The target was thioredoxin from Magnetococcaceae.

Target sequence: MGYIEDITELQFENRVLDVGQPVLVKFWAEWCGNSRRMIPVLEEVAQQIHPAVQVVRMNIDHSPNLPGRFGVRGVPVFMLFDQGRIRDLRTGVMDEGEFTQWVEALIG

Starting minibinder: SNYPGYVVVYLEAPQSSEKALARLIAFYQRLTNEFPAAVKVSGRQEGDNLVLQILIDEKKPRDAERTLRLIEQYRPESAKADAAEAQ

All structures and binding outcomes here were computed predictions, not laboratory measurements.

If the binder took L21K and I25L, its complex with the target was predicted to form far less readily. Binder L21 and I25, both in the first helix, had rested against target F70, with I25 also reaching G71 and M79. A charged lysine may have suited this greasy patch poorly, but the candidate had no reliable placement, so neither replacement could be singled out.

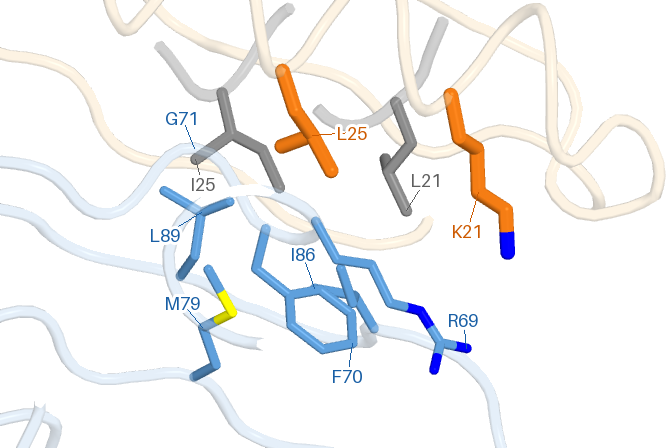
L21K and I25L near target F70, G71 and M79, with old side chains in gray, new ones in orange and target residues in blue. Throughout, dashed lines are the polar contacts of just the one model drawn; the discussion ignores those that don't recur across predictions.

With L52F, the binder was predicted to grip the target about as well as before. In the third strand, binder L52 had made no steady contact, whereas the larger phenylalanine reached target L89. Binder A22 meanwhile left target F70 and hydrogen bonds around target T91 shifted, perhaps offsetting the gain. The starting design stayed.

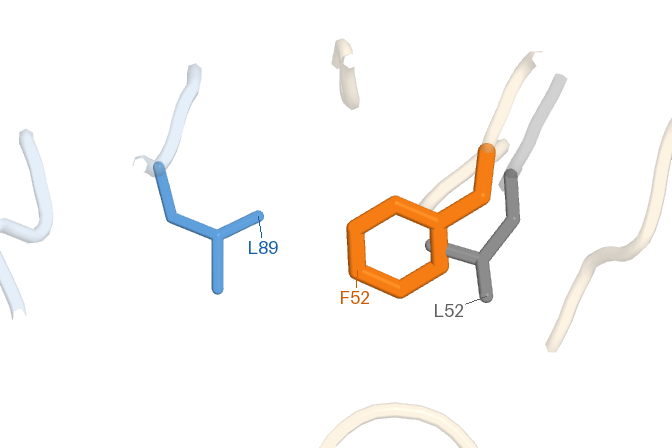
L52F beside target L89.

As long as Q15E and I25Y were included, the binder was expected to fall far short of the starting design. Binder Q15, in a loop, had hydrogen-bonded to the backbone of target I86. Glutamate cannot donate such a bond, and tyrosine might have crowded the hydrophobic site of I25. Both explanations remained guesses, as no dependable complex emerged.

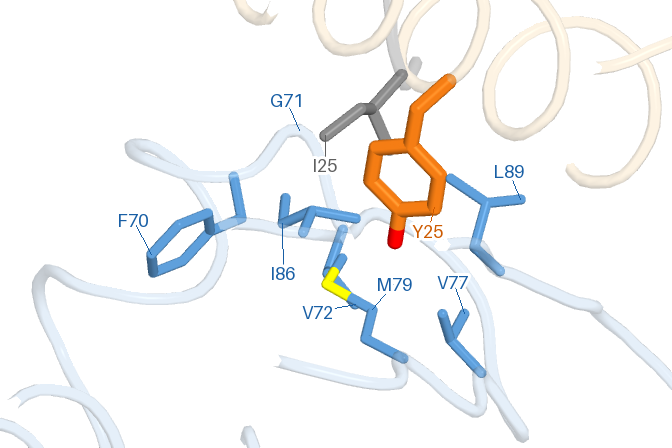
I25Y near target F70, G71, M79 and L89.

Versus the starting design, the L50I candidate was predicted to be the stronger binder. This third-strand residue traded contact with target L89 for I86, while the backbone of binder G47 gained a hydrogen bond to target R85. Isoleucine branches close to the backbone and favors strands, which may have improved the fit despite binder L21 leaving target F70. This became the best design so far.

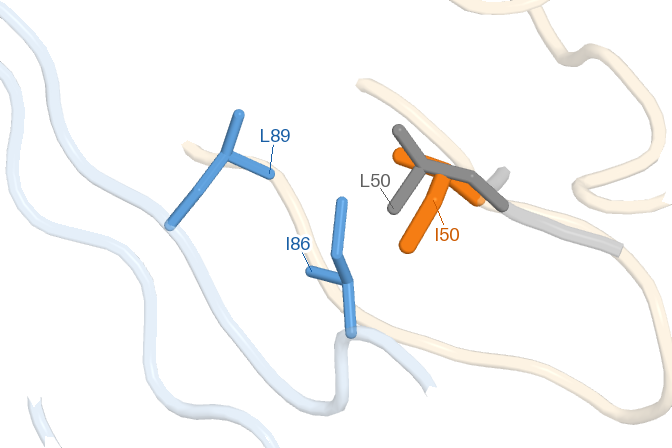
L50I with target I86 and L89.

The pair E18W and Y28L greatly weakened predicted affinity. In the first helix, binder E18 gave up its salt bridge to target R69, and the tryptophan leaned on F70 instead. Binder Y28 had lain along target L89, R90 and T91, but leucine made no lasting contact. Binder I25 also lost target F70 and M79, suggesting that the tryptophan had intruded on its site.

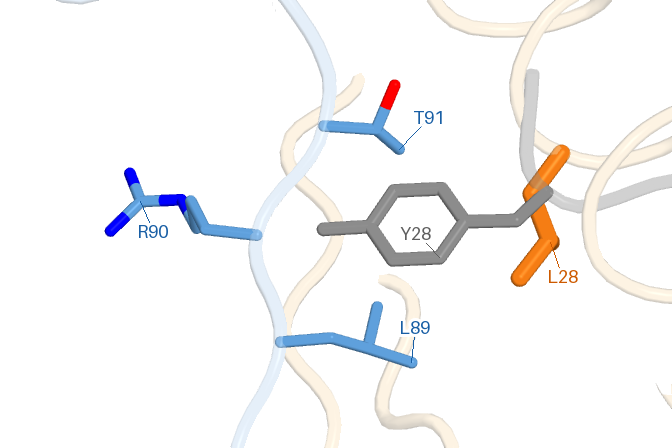
Y28L near target L89, R90 and T91.

In the presence of A22N and Q29S, modelled binding appeared greatly diminished. Binder position 22 moved from target F70 to R69. Further along the helix, binder Q29 had hydrogen-bonded to target T91 and the backbone of R73 and G74; serine bonded only to the backbone of G71 and R73. It was perhaps too short to link that loop to the T91 strand, though either replacement could have contributed.

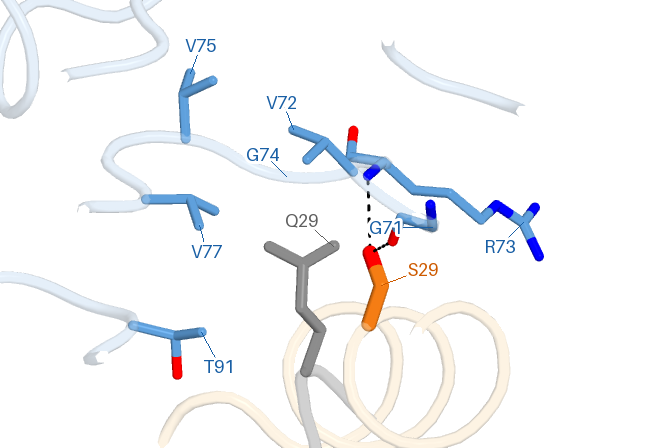
Q29S with target G71, R73, G74 and T91.

If the binder underwent A22E and Y28G, the complex was predicted to form more readily. Binder E22 left target F70, lay against R69 and formed a salt bridge with R73, a natural pairing for an acid beside an arginine-rich loop. Binder G28 only grazed target T91, so the tyrosine's broad contact was apparently dispensable here. Their separate contributions were unknown, and both were carried into the new best design so far.

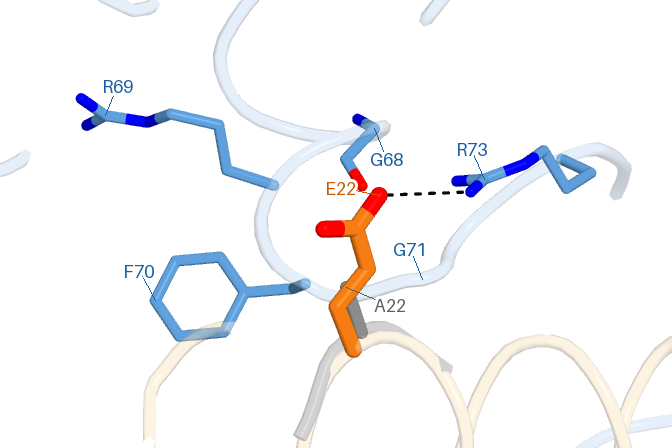
A22E with target R69, F70 and R73.

With I25W and V41H, the predicted grip was far worse. Binder I25 had nestled among target F70, G71, M79 and L89, while V41, in the second strand, had touched target T91 and paired with its backbone. Bulky tryptophan or polar histidine could have upset these close fits, but the model offered no trustworthy arrangement to inspect.

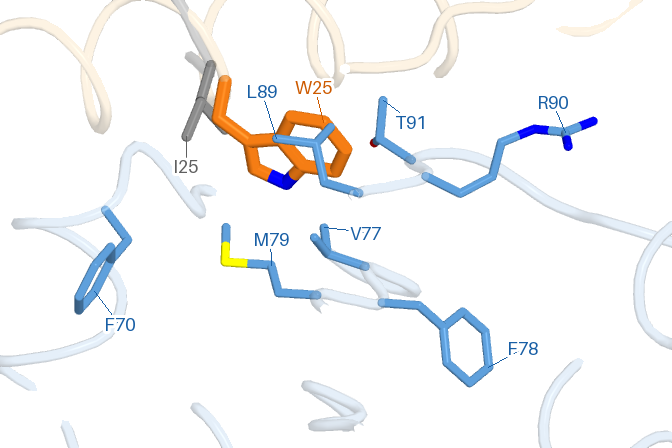
I25W laid onto the earlier design's pose, near target F70, M79 and L89.

As long as Q45A was included, the binder was expected to track the best design so far closely. In the second strand, alanine retained both the contact with target R87 and the hydrogen bond between their backbones. Such strand pairing needs no long side chain, which probably explained the tolerance. The replacement was not adopted.

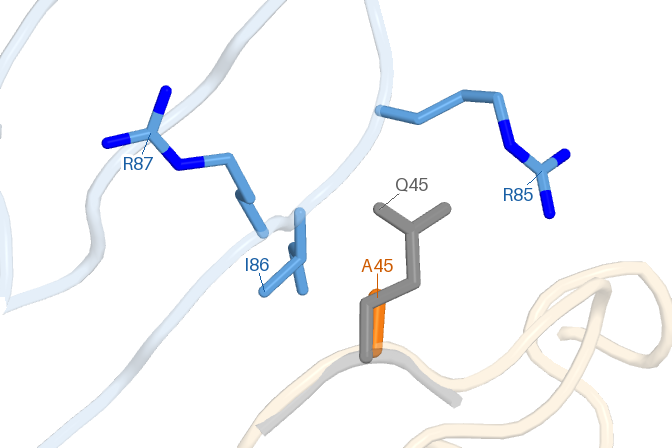
Q45A beside target R87.

Versus the best design so far, the K40N candidate was predicted to be an equally good binder. This second-strand position exchanged a salt bridge with target E98 for a hydrogen bond to R90. One polar contact may have substituted for the other, or neither mattered much. Lysine stayed.

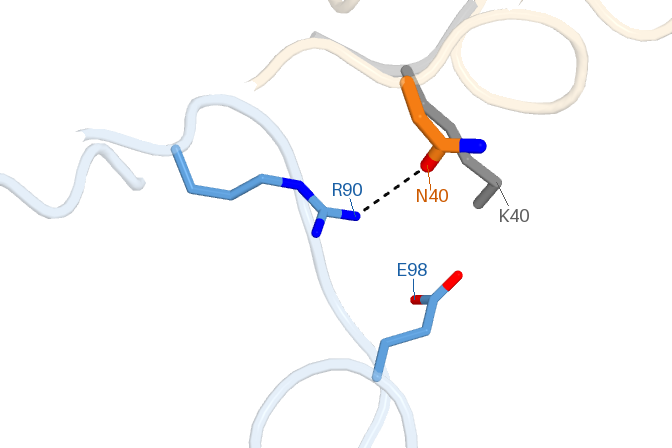
K40N with target R90 and E98.

Q29K sharply weakened predicted affinity. Binder Q29 had hydrogen-bonded to the backbone of target R73 and G74, whereas lysine lay against G74, V75 and V77 without those bonds. Losing an amide that both donates and accepts hydrogen bonds, while putting a charge near valines, was the likely cost.

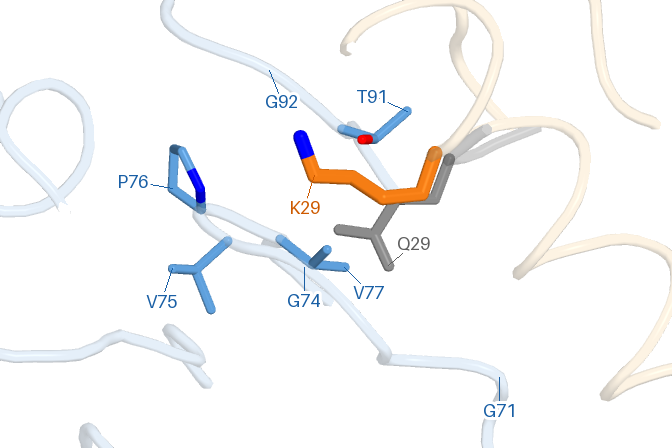
Q29K near target G74, V75 and V77.

In the presence of Q29N, modelled binding appeared enhanced. Binder N29 kept the hydrogen bonds to the backbone of target R73 and G74 and added one to T91. The shorter amide seemed well sized to bridge loop and strand, as neither serine nor lysine had done. This candidate became the best design so far.

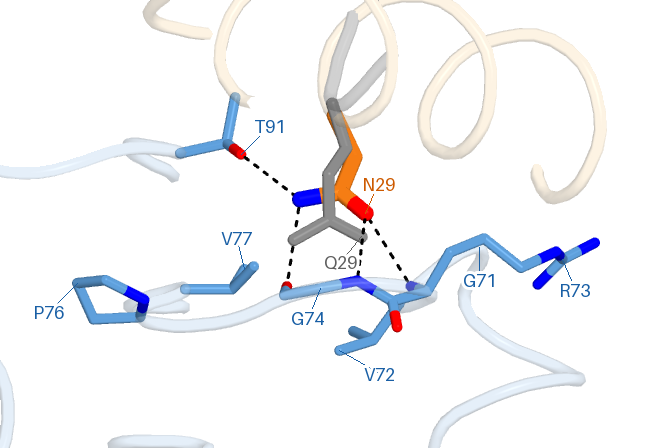
Q29N with target R73, G74 and T91.

If the binder took Q15I, the complex was predicted to form less readily. Binder Q15 had touched target R85 and I86 and hydrogen-bonded to the I86 backbone, but isoleucine merely brushed R85. The salt bridge from binder D48 to target R85 also disappeared. A nonpolar side chain apparently could not anchor this loop as the amide had.

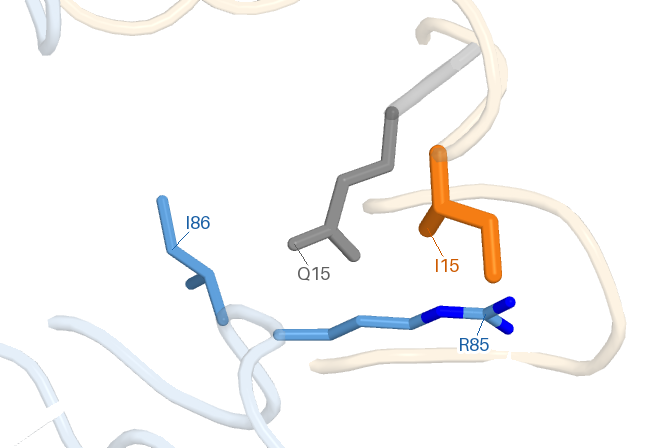
Q15I near target R85 and I86.

With E22P and A26V, the binder was predicted to grip the target worse. Binder P22 lost the salt bridge to target R73 and only skimmed G68 through G71, while V26 kept target G71 but lost R73. Proline also tends to disrupt helices, and valine suits them less than alanine, so lost contacts and strain were both plausible causes.

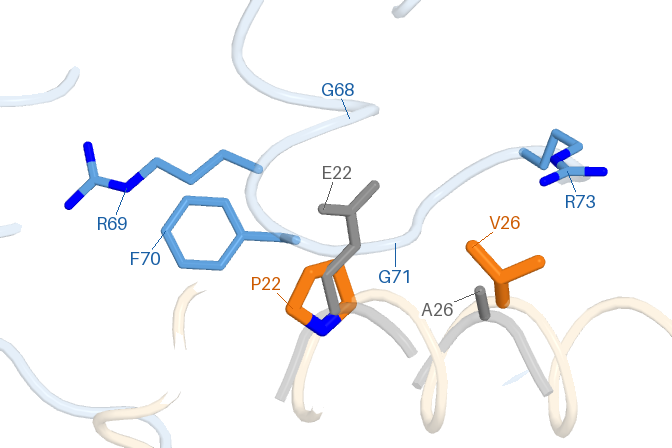
E22P and A26V near target R69, G71 and R73.

As long as D48V was included, predicted binding stayed close to that of the best design so far. In a binder loop, valine gave up the salt bridge to target R85 and scarcely met that residue. The bridge therefore seemed to contribute little, pointing to Q15's own contacts as the more important loss with Q15I. Aspartate was retained.

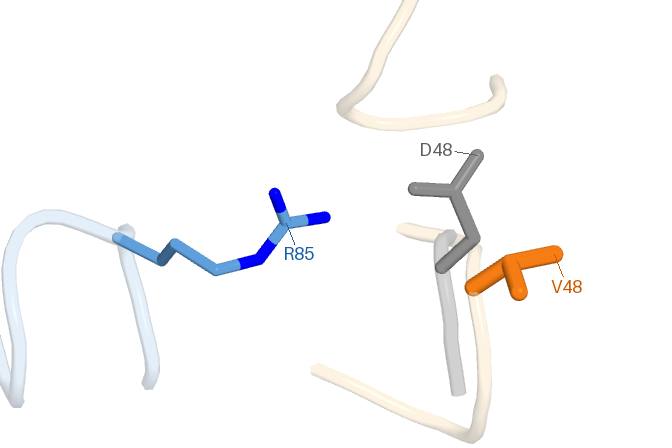
D48V beside target R85.

Versus the best design so far, which now carried N29, a repeat of Q45A was predicted to bind equally well. Binder A45 again touched target R87 and paired with its backbone, supporting the view that the main chain did the work. Glutamine remained.

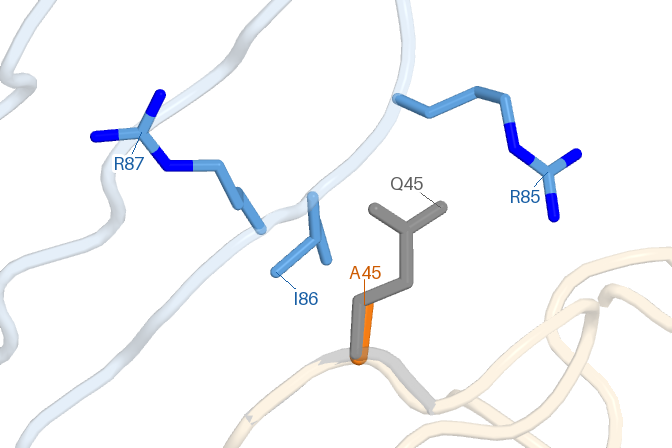
Q45A with target R85, I86 and R87.

I25K together with Q45E greatly weakened predicted affinity, and the binder found no credible position on the target. Burying a charge where binder I25 had met target F70, M79 and L89 was the likelier problem, because position 45, opposite target R87, had tolerated alanine. Glutamate there was never tested alone, however.

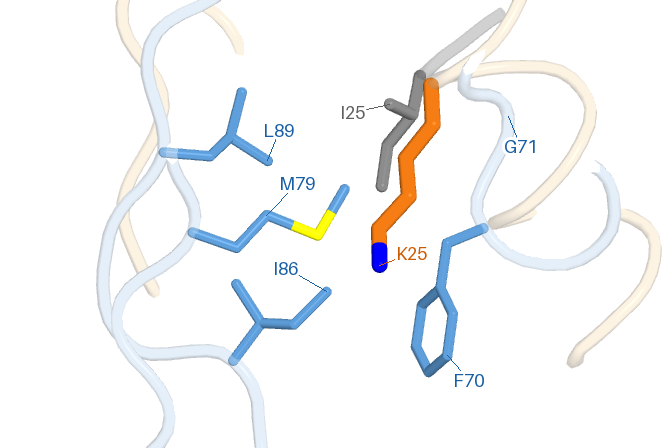
I25K laid onto the earlier design's pose, near target F70, M79 and L89.

In the presence of A64K, modelled binding appeared unaffected. Neither alanine nor lysine at this position in the binder's second helix made steady contact with the target, so the added charge presumably had nothing to act on. It was not kept.

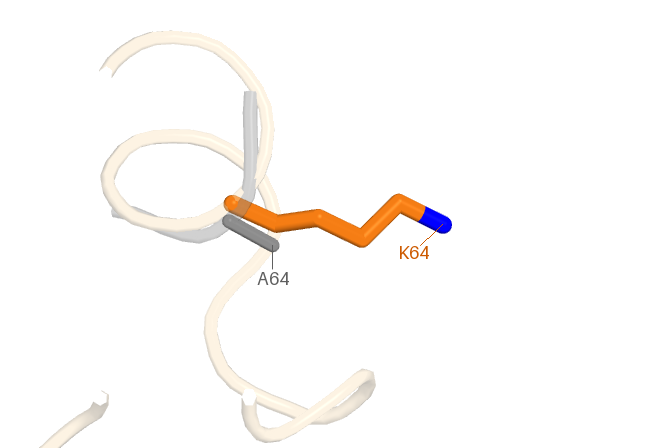
A64K, with no target residue close enough to be drawn.

If the binder underwent D48I, the complex was predicted to form about as readily. The binder loop again lost its salt bridge to target R85, and isoleucine made no persistent contact. As with valine, the charge seemed optional, and the replacement was not adopted.

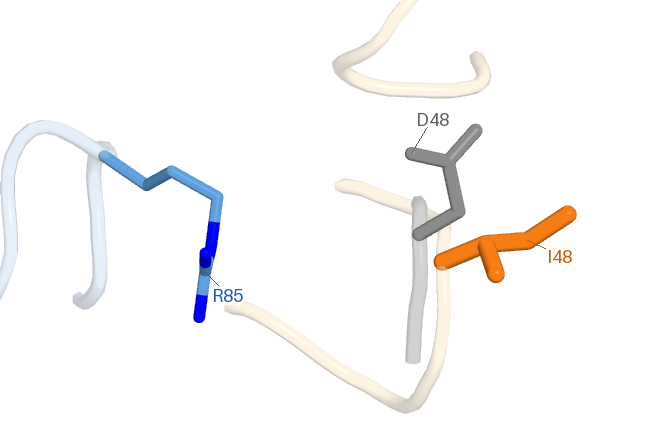
D48I near target R85.

The best design overall combined L50I, A22E, Y28G and Q29N. It was predicted to bind far better than the starting design, with a confidently modelled interface.

Final sequence: SNYPGYVVVYLEAPQSSEKALERLIAFGNRLTNEFPAAVKVSGRQEGDNIVLQILIDEKKPRDAERTLRLIEQYRPESAKADAAEAQ

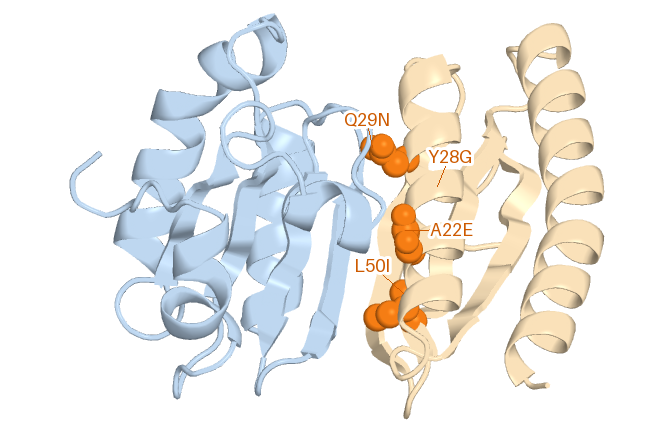
The final complex, with the target in pale blue, the binder in pale orange and side chains that differ from the start as orange spheres.

The predictions favored a binder that set a helix against the target's R69 to G74 region and paired a strand, through V41, G43 and Q45, with the backbone of target T91, L89 and R87. A medium hydrophobic side chain, isoleucine at binder 25, suited target F70, M79 and L89, and another at binder 50 suited target I86. Amides were favored for reaching the target's backbone: asparagine at binder 29 for R73 and G74, with a further bond to T91, and glutamine at binder 15 for I86. Glutamate at binder 22 complemented target R73, although its benefit was seen only together with glycine at 28.

The predictions argued against lysine at binder 29 and isoleucine at 15. Less certainly, they disfavored serine at 29, proline at 22 with valine at 26, and any departure from isoleucine at 25, all tested only in pairs. Binder positions 40, 45, 48, 52 and 64 tolerated the replacements tried but offered no predicted gain.